Researcher: The target is a YqaJ viral recombinase domain-containing protein from 16SrI, with this sequence: MFSASLDGYNEKTNTLLEIKCPYVDENNNISSTWNGFFSHQEVPLNYGAQVQCQLYCSQAQFAYFLVYFRDTNYHLVRIYQDNNFINQMITDSKKYLELLHNAKQKLF

The starting nanobody is: QVQLVESGGGLVQAGGSLRLSCGASGTISSVFNVGWYRQASGKQRELVASIIDIGVINYADSVKGRFTISRDNAKNTVYLQMNSLKPEDTAVYYCKALRIYGPRNLHYWGQGTQVTVSS

The two are predicted to dock like this:
């Protein structure tokens, strides 16, 4: 089964908050992974998948995704639940659990 | 279906100001990330400013302090106030409504409005 850790959840509004604080080096550089986010609001695929897992586990319909670096800049976007992605994620998780179960049975 | 129409572009001297307007059809402006993008000749389209339903605003570093995005929900309109314009701000400016899912997104673009800043 699927599980996720939550950075923030407001039960009164059913609002999920995910915060990323990328490392900033001494020259004020951050990983190029975030270039698409700041220039095009493209969420990196791994973090997008993480947020979908969090949305599924919390039953929230959307999350606020905050990327914060240094004291001067952040970007905040709203991410909505993707039912097609979640269904695929569930299917893949069940396949993984089935493979793990089959491997344990070979210890007989 | 969302239709977006930009207006307010034109030719302006360096140091001048322009205000762009993006009128939206339909009822979806409150549920989308709405923003302004720009594309200079020969370059990729880039985010300039965006606003979400709760009023939180993102700016590109290159325009921070000079440009202001705002929203009038009663008029279903998003504005971009551009002050202290520089020749490098010359581009076609596009209004965009975006619904982010992460692995995929829904995009609606306006037709664009030209902004030309002469030195």
């Amino acid at each position: 089964m699927f599980s996720a850790s939550l950075d923030g959840y407001n039960e009164k509004t059913n609002t999920l908050l995910e915060i990323k604080c990328p490392y900033v080096d001494e020259n004020n550089n951050i990983s190029s992974t975030w270039n698409g986010f700041f220039s095009h609001q493209e969420v990196p695929l791994n973090y997008g998948a993480q947020v979908q897992c969090q949305l599924y586990c919390s039953q929230a319909q959307f999350a606020y995704f905050l990327v914060y670096f240094r004291d001067t800049n952040y970007h905040l976007v709203r991410i909505y639940q993707d039912n097609n992605f979640i269904n695929q994620m569930i299917t893949d998780s069940k396949k993984y659990l089935e493979l793990l179960h089959n491997a344990k049975q070979k210890l007989f | 279906q969302v239709q977006l129409v930009e207006s307010g572009g034109g030719l302006v001297q360096a140091g001048g100001s322009l205000r762009l307007s993006c009128g939206a059809s339909g009822t979806i402006s409150s549920v989308f990330n709405v923003g302004w993008y720009r594309q200079a000749s020969g370059k990729q389209r880039e985010l300039v400013a965006s606003i979400i339903d709760i009023g939180v605003i993102n700016y590109a570093d290159s325009v921070k302090g000079r440009f202001t995005i705002s929203r009038d929900n009663a008029k279903n309109t998003v504005y971009l106030q551009m002050n202290s314009l520089k020749p490098e701000d010359t581009a076609v400016y596009y209004c965009k409504a975006l619904r982010i899912y992460g692995p995929r997104n829904l995009h609606y673009w306006g037709q664009g409005t030209q902004v030309t800043v002469s030195s």

Modeller: All structures and outcomes here are inferred by computation, not measured.

Researcher: Numbering sequentially along each chain, is the nanobody with G55->D and H107->D a stronger binder?

Modeller: Yes, it is predicted to be stronger, and it becomes the working design. Neither position 55 in CDR2 nor 107 in CDR3 holds a lasting target contact before or after, so direct contacts don't explain the gain. Elsewhere, binder V31 settles against target Y80, binder N33 moves its hydrogen bond from the target's R78 backbone to Q41, and binder I52 leaves target Y64 and L76 for R78.

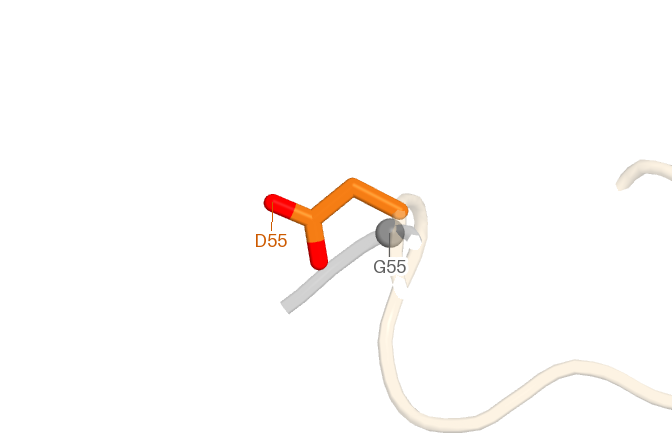
G55->D, with old in gray and new in orange; target residues, blue in close-ups, are too distant to appear here. Throughout, dashed lines are the polar contacts of just the one model drawn; a bond that most other predictions lack is treated as absent in the text.

Researcher: Give a verdict on R99->S with Y101->T: tighter, looser or the same?

Modeller: Far looser, by prediction. In the working design's CDR3, R99 rests against target Y80, while Y101 lies on target Y80, Q81 and D82 and hydrogen-bonds through its backbone to target Q52. The mutant has no reliable placement. Short polar side chains probably cannot cover that surface.

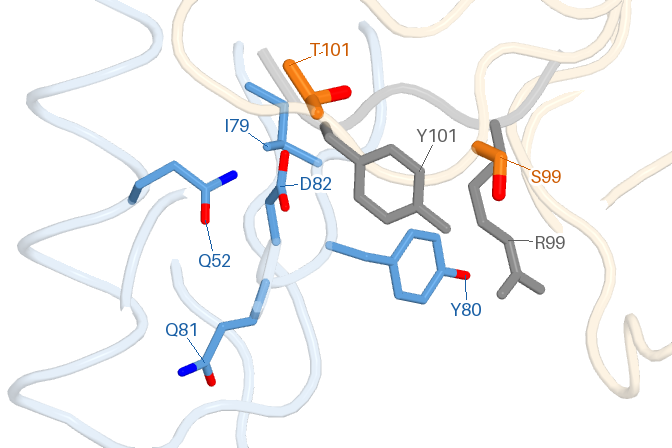
R99->S and Y101->T beside target Q52, Y80, Q81 and D82.

Researcher: Characterise the outcome of Y101->F with N105->D.

Modeller: Predicted binding is severely impaired, and the docking becomes uncertain. Phenylalanine keeps the ring of binder Y101 but drops its hydroxyl. Binder N105 only grazes target Q41 and E42, and an aspartate there might be repelled by that glutamate. Either change could be responsible.

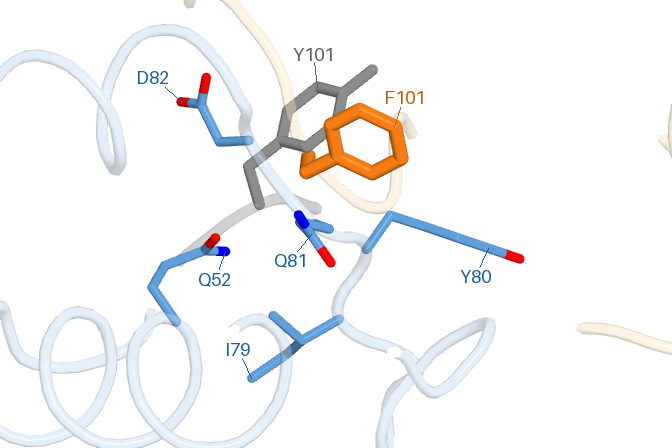
Y101->F overlaid on the working design's pose, near target Q52, Y80, Q81 and D82.

Researcher: Do N58->H, Y101->V and R104->K make a stronger binder?

Modeller: No, a much weaker one is predicted, with no dependable arrangement. Beforehand, N58 in CDR2 hydrogen-bonds to target H75 and the L76 backbone, and R104 in CDR3 forms a salt bridge with target D82. Lysine keeps the charge but lacks arginine's broad tip, histidine alters the hydrogen-bonding geometry, and valine removes the ring at 101.

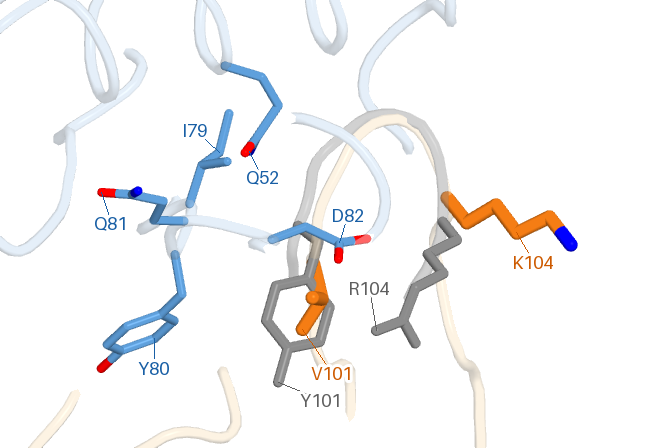
Y101->V and R104->K near target Q52, Y80 and D82.

Researcher: What is the verdict on V31->L, K96->S and R104->S?

Modeller: Much looser in the prediction, which cannot place this mutant reliably. In the working design, V31 in CDR1 touches target Y80 and bonds to it through the backbone, while K96 in CDR3 skims target H40. Serine at 104 cannot keep the salt bridge to target D82, a plausible cost, though not an isolated one.

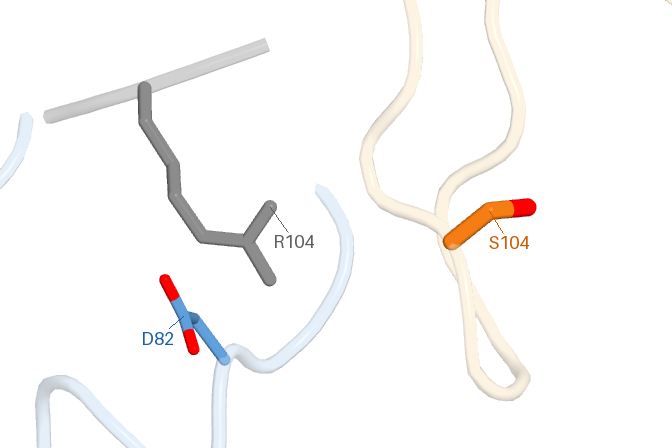
R104->S superimposed on the working design's pose, beside target D82.

Researcher: How would you characterise N58->S with I100->L?

Modeller: Computed binding is heavily impaired, leaving no trustworthy pose. Binder I100 sits against target V77 and shares a backbone-to-backbone hydrogen bond with target Y80. Leucine is similarly hydrophobic but branches farther out, which may suit this target strand less well. Serine at 58 may also fall short of target H75 and L76.

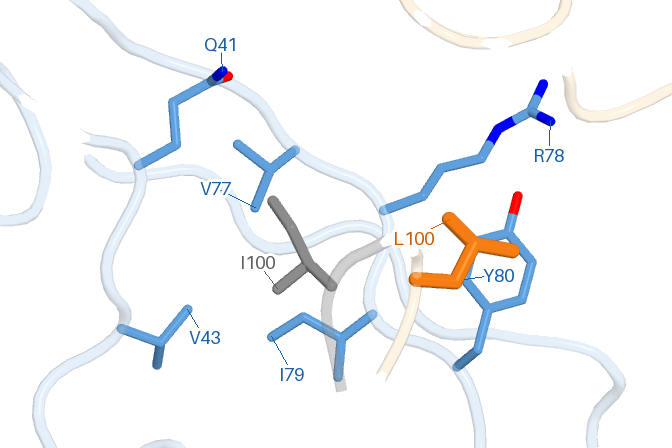
I100->L laid onto the working design's pose, near target Q41, V77, I79 and Y80.

Researcher: Is the mutant with L98->I and R99->K a stronger binder?

Modeller: Yes, stronger as modelled, and both CDR3 changes join the working design. Binder L98 leans on target Q41, whereas I98 only brushes target H40 and Q41. Lysine at 99 lies against target Y80 as arginine does, keeping a long, positive side chain beside the ring. These contacts offer no clear reason for the improvement.

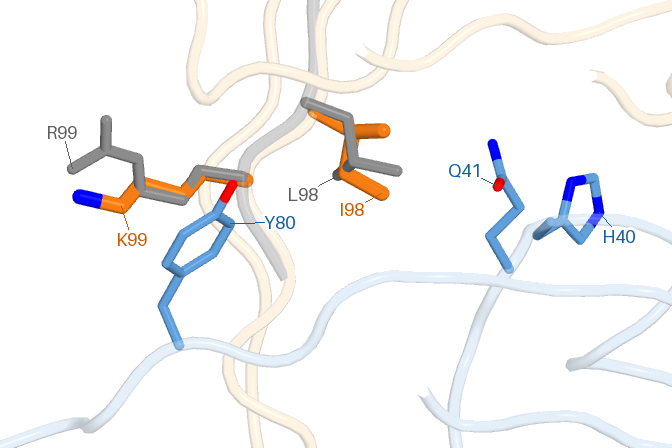
L98->I and R99->K with target H40, Q41 and Y80.

Researcher: Tighter, looser or the same for Y101->I with G102->E?

Modeller: Far looser is the prediction, with the binding position unresolved. Isoleucine cannot reproduce tyrosine's flat face against target Y80, Q81 and D82. Binder G102 lies just within reach of target V43, G48 and I79, where a charged glutamate might crowd a largely nonpolar spot or restrict the loop's bend.

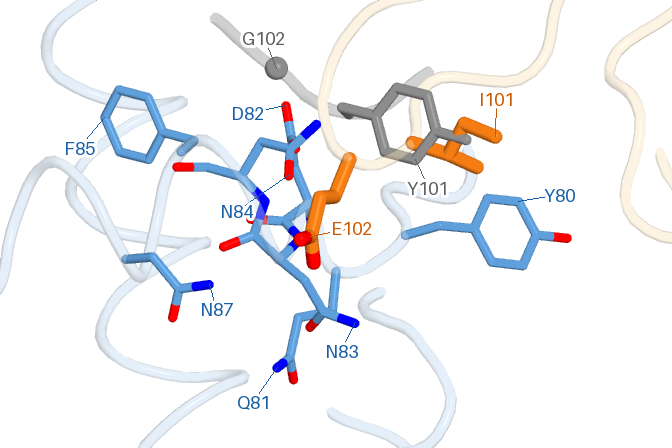
Y101->I and G102->E overlaid on the working design's pose, near target Y80, Q81, D82 and F85.

Researcher: Characterise the outcome of K99->R with D107->N.

Modeller: Greatly impaired binding is predicted, and the contacts don't explain it. Binder residue 99 still meets target Y80, 107 still has no steady partner, and binder K96 even gains a hydrogen bond to the target's H40 backbone. Since an earlier working design carries R99, the negative charge at 107 may matter indirectly, but that change is never made alone.

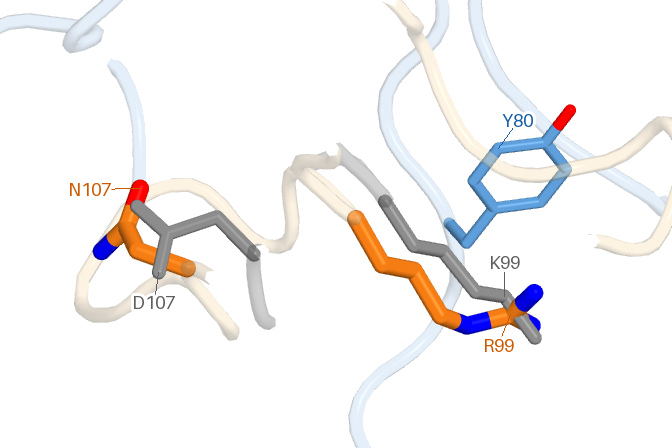
K99->R and D107->N, shown with target Y80.

Researcher: Does I100->F with Y101->F bind more strongly?

Modeller: No, it is expected to bind far more weakly, and no convincing complex emerges. A bulky ring at binder position 100 may not fit where isoleucine meets target V77, which could disturb the backbone pairing with target Y80. Position 101 also loses its hydroxyl again.

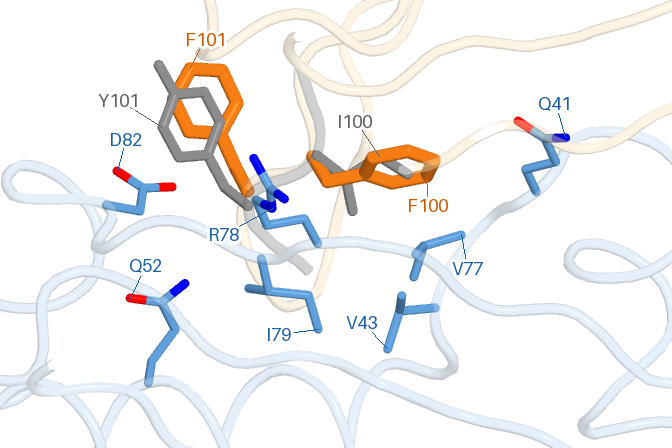
I100->F and Y101->F among target Q41, Q52, V77, I79 and D82.

Researcher: Your verdict on N33->S with K99->D?

Modeller: Much looser, as computed, without a settled pose. N33 in CDR1 is only lightly in touch with target Q41, V77 and R78 at this stage. Aspartate at 99 reverses the charge and removes the long chain lying against target Y80, which seems the likelier cost, although serine may contribute.

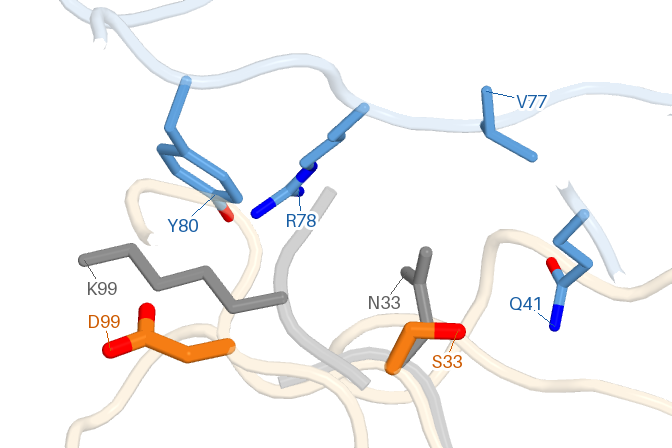
N33->S and K99->D placed on the working design's pose, with target Q41, V77, R78 and Y80.

Researcher: Describe the outcome of N33->I, I100->L and Y101->T.

Modeller: Modelled binding is sharply impaired, and the new contacts cannot be assigned. Binder position 33 loses its polar amide, while 100 and 101 change shape where they meet target V77 and the Y80 to D82 stretch. Both CDR3 changes appear in earlier losing mutants, also alongside other changes.

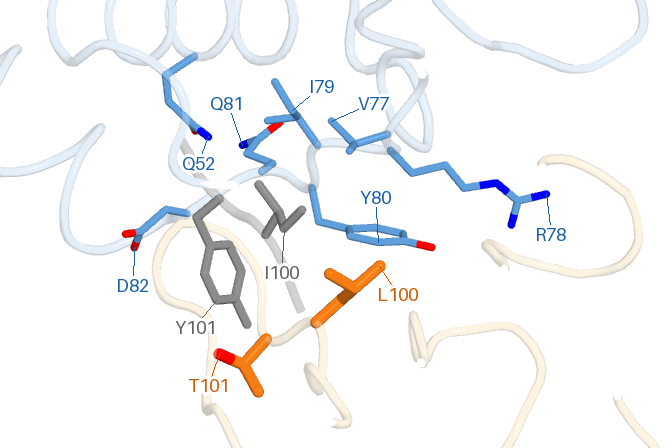
I100->L and Y101->T superimposed on the working design's pose, near target Q52, V77, Y80 and D82.

Researcher: Is the mutant with V31->L, V34->T and I52->T a stronger binder?

Modeller: Yes, predicted binding is stronger, and the working design takes all three. Their own contacts hardly explain it. Binder L31 only grazes target Y80, losing valine's backbone hydrogen bond, and position 34 stays out of steady contact. In CDR2, I52's packing against target V77 and R78 gives way to T52's light contact with target Q41, L76 and V77.

The benefit may come from neighbours adjusting. Binder D53 gains a hydrogen bond to target Y80, binder N33 closes against target Q41, and framework Y37 switches its hydrogen bond from target Q41 to the S39 backbone. Meanwhile, binder N58 loses its packing against target H75 and its bond to L76.

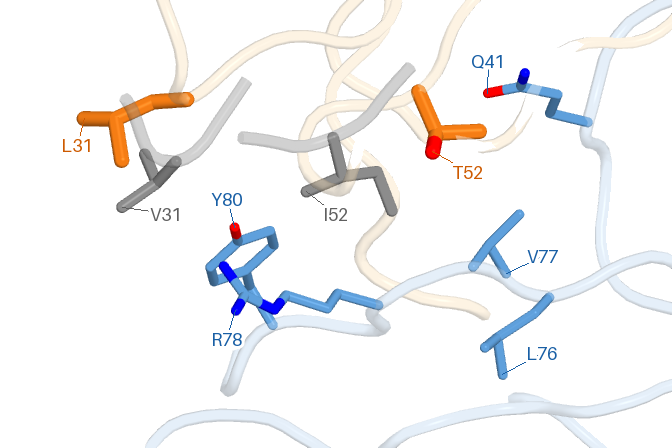
I52->T and V31->L with target Q41, L76, V77, R78 and Y80.

Researcher: Give a verdict on D53->Y, I98->V and R104->S.

Modeller: Far looser by prediction, with no credible docking. Tyrosine puts a large ring where binder D53 hydrogen-bonds to target Y80, valine shortens the side chain now resting on target Q41, and serine removes the charge paired with target D82. Both mutants carrying R104->S fare badly, which fits a useful salt bridge without proving it.

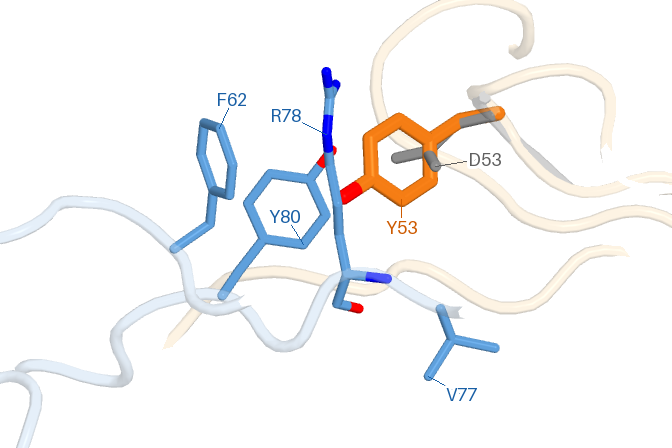
D53->Y overlaid on the working design's pose, near target F62, V77, R78 and Y80.

Researcher: Characterise the outcome of L31->F with S50->R.

Modeller: Predicted binding is essentially unchanged, so the working design stays. Binder F31 packs against target Y80, which leucine only skims. In CDR2, S50 scarcely reaches target Q41, whereas R50 lies against it and hydrogen-bonds to the backbone of target F38 and S39. The cost of confining and partly burying arginine may offset the added contacts.

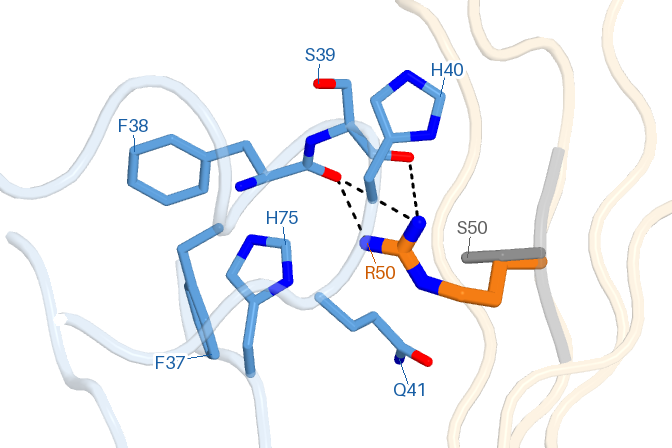
S50->R beside target F38, S39, H40 and Q41.

Researcher: Do T52->L, K99->I and N105->S strengthen binding?

Modeller: No, binding is computed to be far weaker, and the pose is uncertain. Leucine adds bulk where binder T52 lightly meets target Q41, L76 and V77. Isoleucine removes lysine's charge and reach beside target Y80, and serine may be too short for the hydrogen bond binder N105 now makes to the target's Q41 backbone.

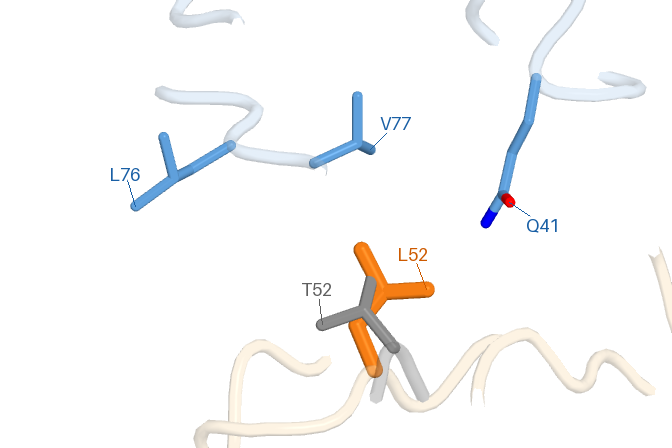
T52->L laid onto the working design's pose, with target Q41, L76 and V77.

Researcher: Is S50->R with I54->G tighter, looser or the same?

Modeller: Looser, as modelled. I54 in CDR2 nestles against target Y64, L76 and R78, and glycine gives that up. Binder R50 lies on target Q41 and hydrogen-bonds to target H75 and the F38 backbone. Binder F32 and D53 move against target R78, with D53 trading its bond to target Y80 for a salt bridge, while binder N33 and Y37 lose packing. Since S50->R also appears in a neutral mutant, losing isoleucine is the likelier cause.

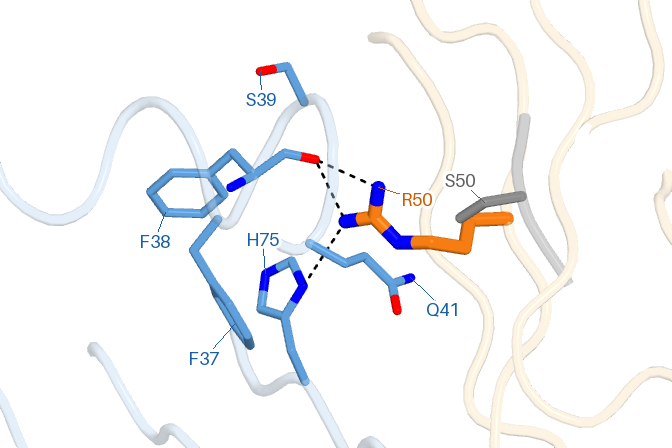
S50->R near target F38, S39, Q41 and H75.

Researcher: How would you characterise N33->S with I100->T?

Modeller: Predicted binding is greatly impaired, and the pose shifts. Binder N33 hydrogen-bonds to and presses against target Q41, which serine hardly reaches. Binder T100 keeps the backbone bond to target Y80 but loses isoleucine's packing against target Q41, V77 and I79. Threonine branches like isoleucine but is smaller and polar, suggesting that this patch needs hydrophobic bulk too.

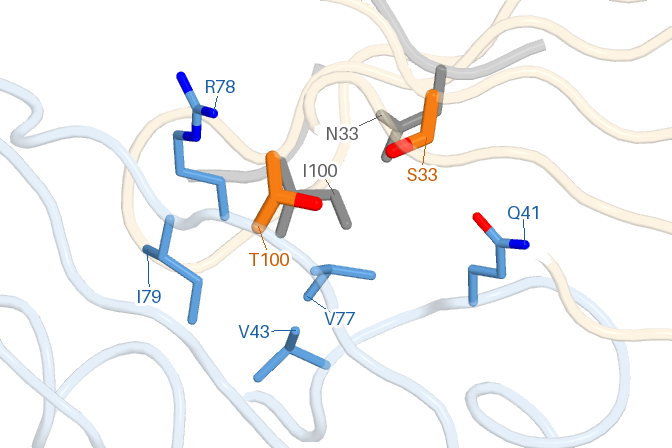
I100->T and N33->S with target Q41, V43, V77 and I79.

Researcher: Which design is best overall?

Modeller: The working design carrying V31->L, V34->T, I52->T, G55->D, L98->I, R99->K and H107->D. It is predicted to bind far better than the start, with a confidently modelled interface. Its sequence is: QVQLVESGGGLVQAGGSLRLSCGASGTISSLFNTGWYRQASGKQRELVASITDIDVINYADSVKGRFTISRDNAKNTVYLQMNSLKPEDTAVYYCKAIKIYGPRNLDYWGQGTQVTVSS

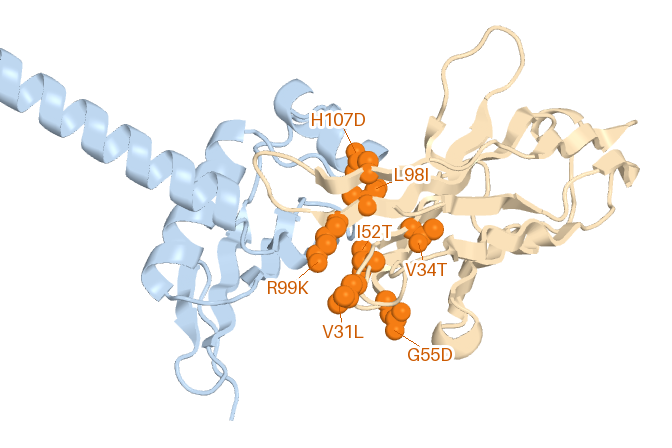
The final complex, with the target pale blue, the binder pale orange and side chains that differ from the start as orange spheres.

Researcher: What does this target want from a binder?

Modeller: The predictions favor an interface carried by CDR3. They prefer isoleucine at 100 against target Q41, V77 and I79, its backbone paired with target Y80, and tyrosine at 101 across target Y80 to D82. Around these sit a long, positive side chain at 99 on target Y80, proline at 103 against target G48, Q52 and F85, and arginine at 104 facing target D82.

In CDR2, they favor hydrophobic bulk at 54 against target Y64, L76 and R78, with binder D53 hydrogen-bonding to target Y80. Binder N33, Y37, K96 and N105 supply hydrogen bonds to the target's S39 to Q41 stretch, where binder I98 and W109 add packing.

They argue against replacing binder I100, Y101 or R104, even conservatively, shortening 99, stripping 54 or neutralising D107, although each warning rests on combined changes. Extra contacts alone do not guarantee better predicted binding.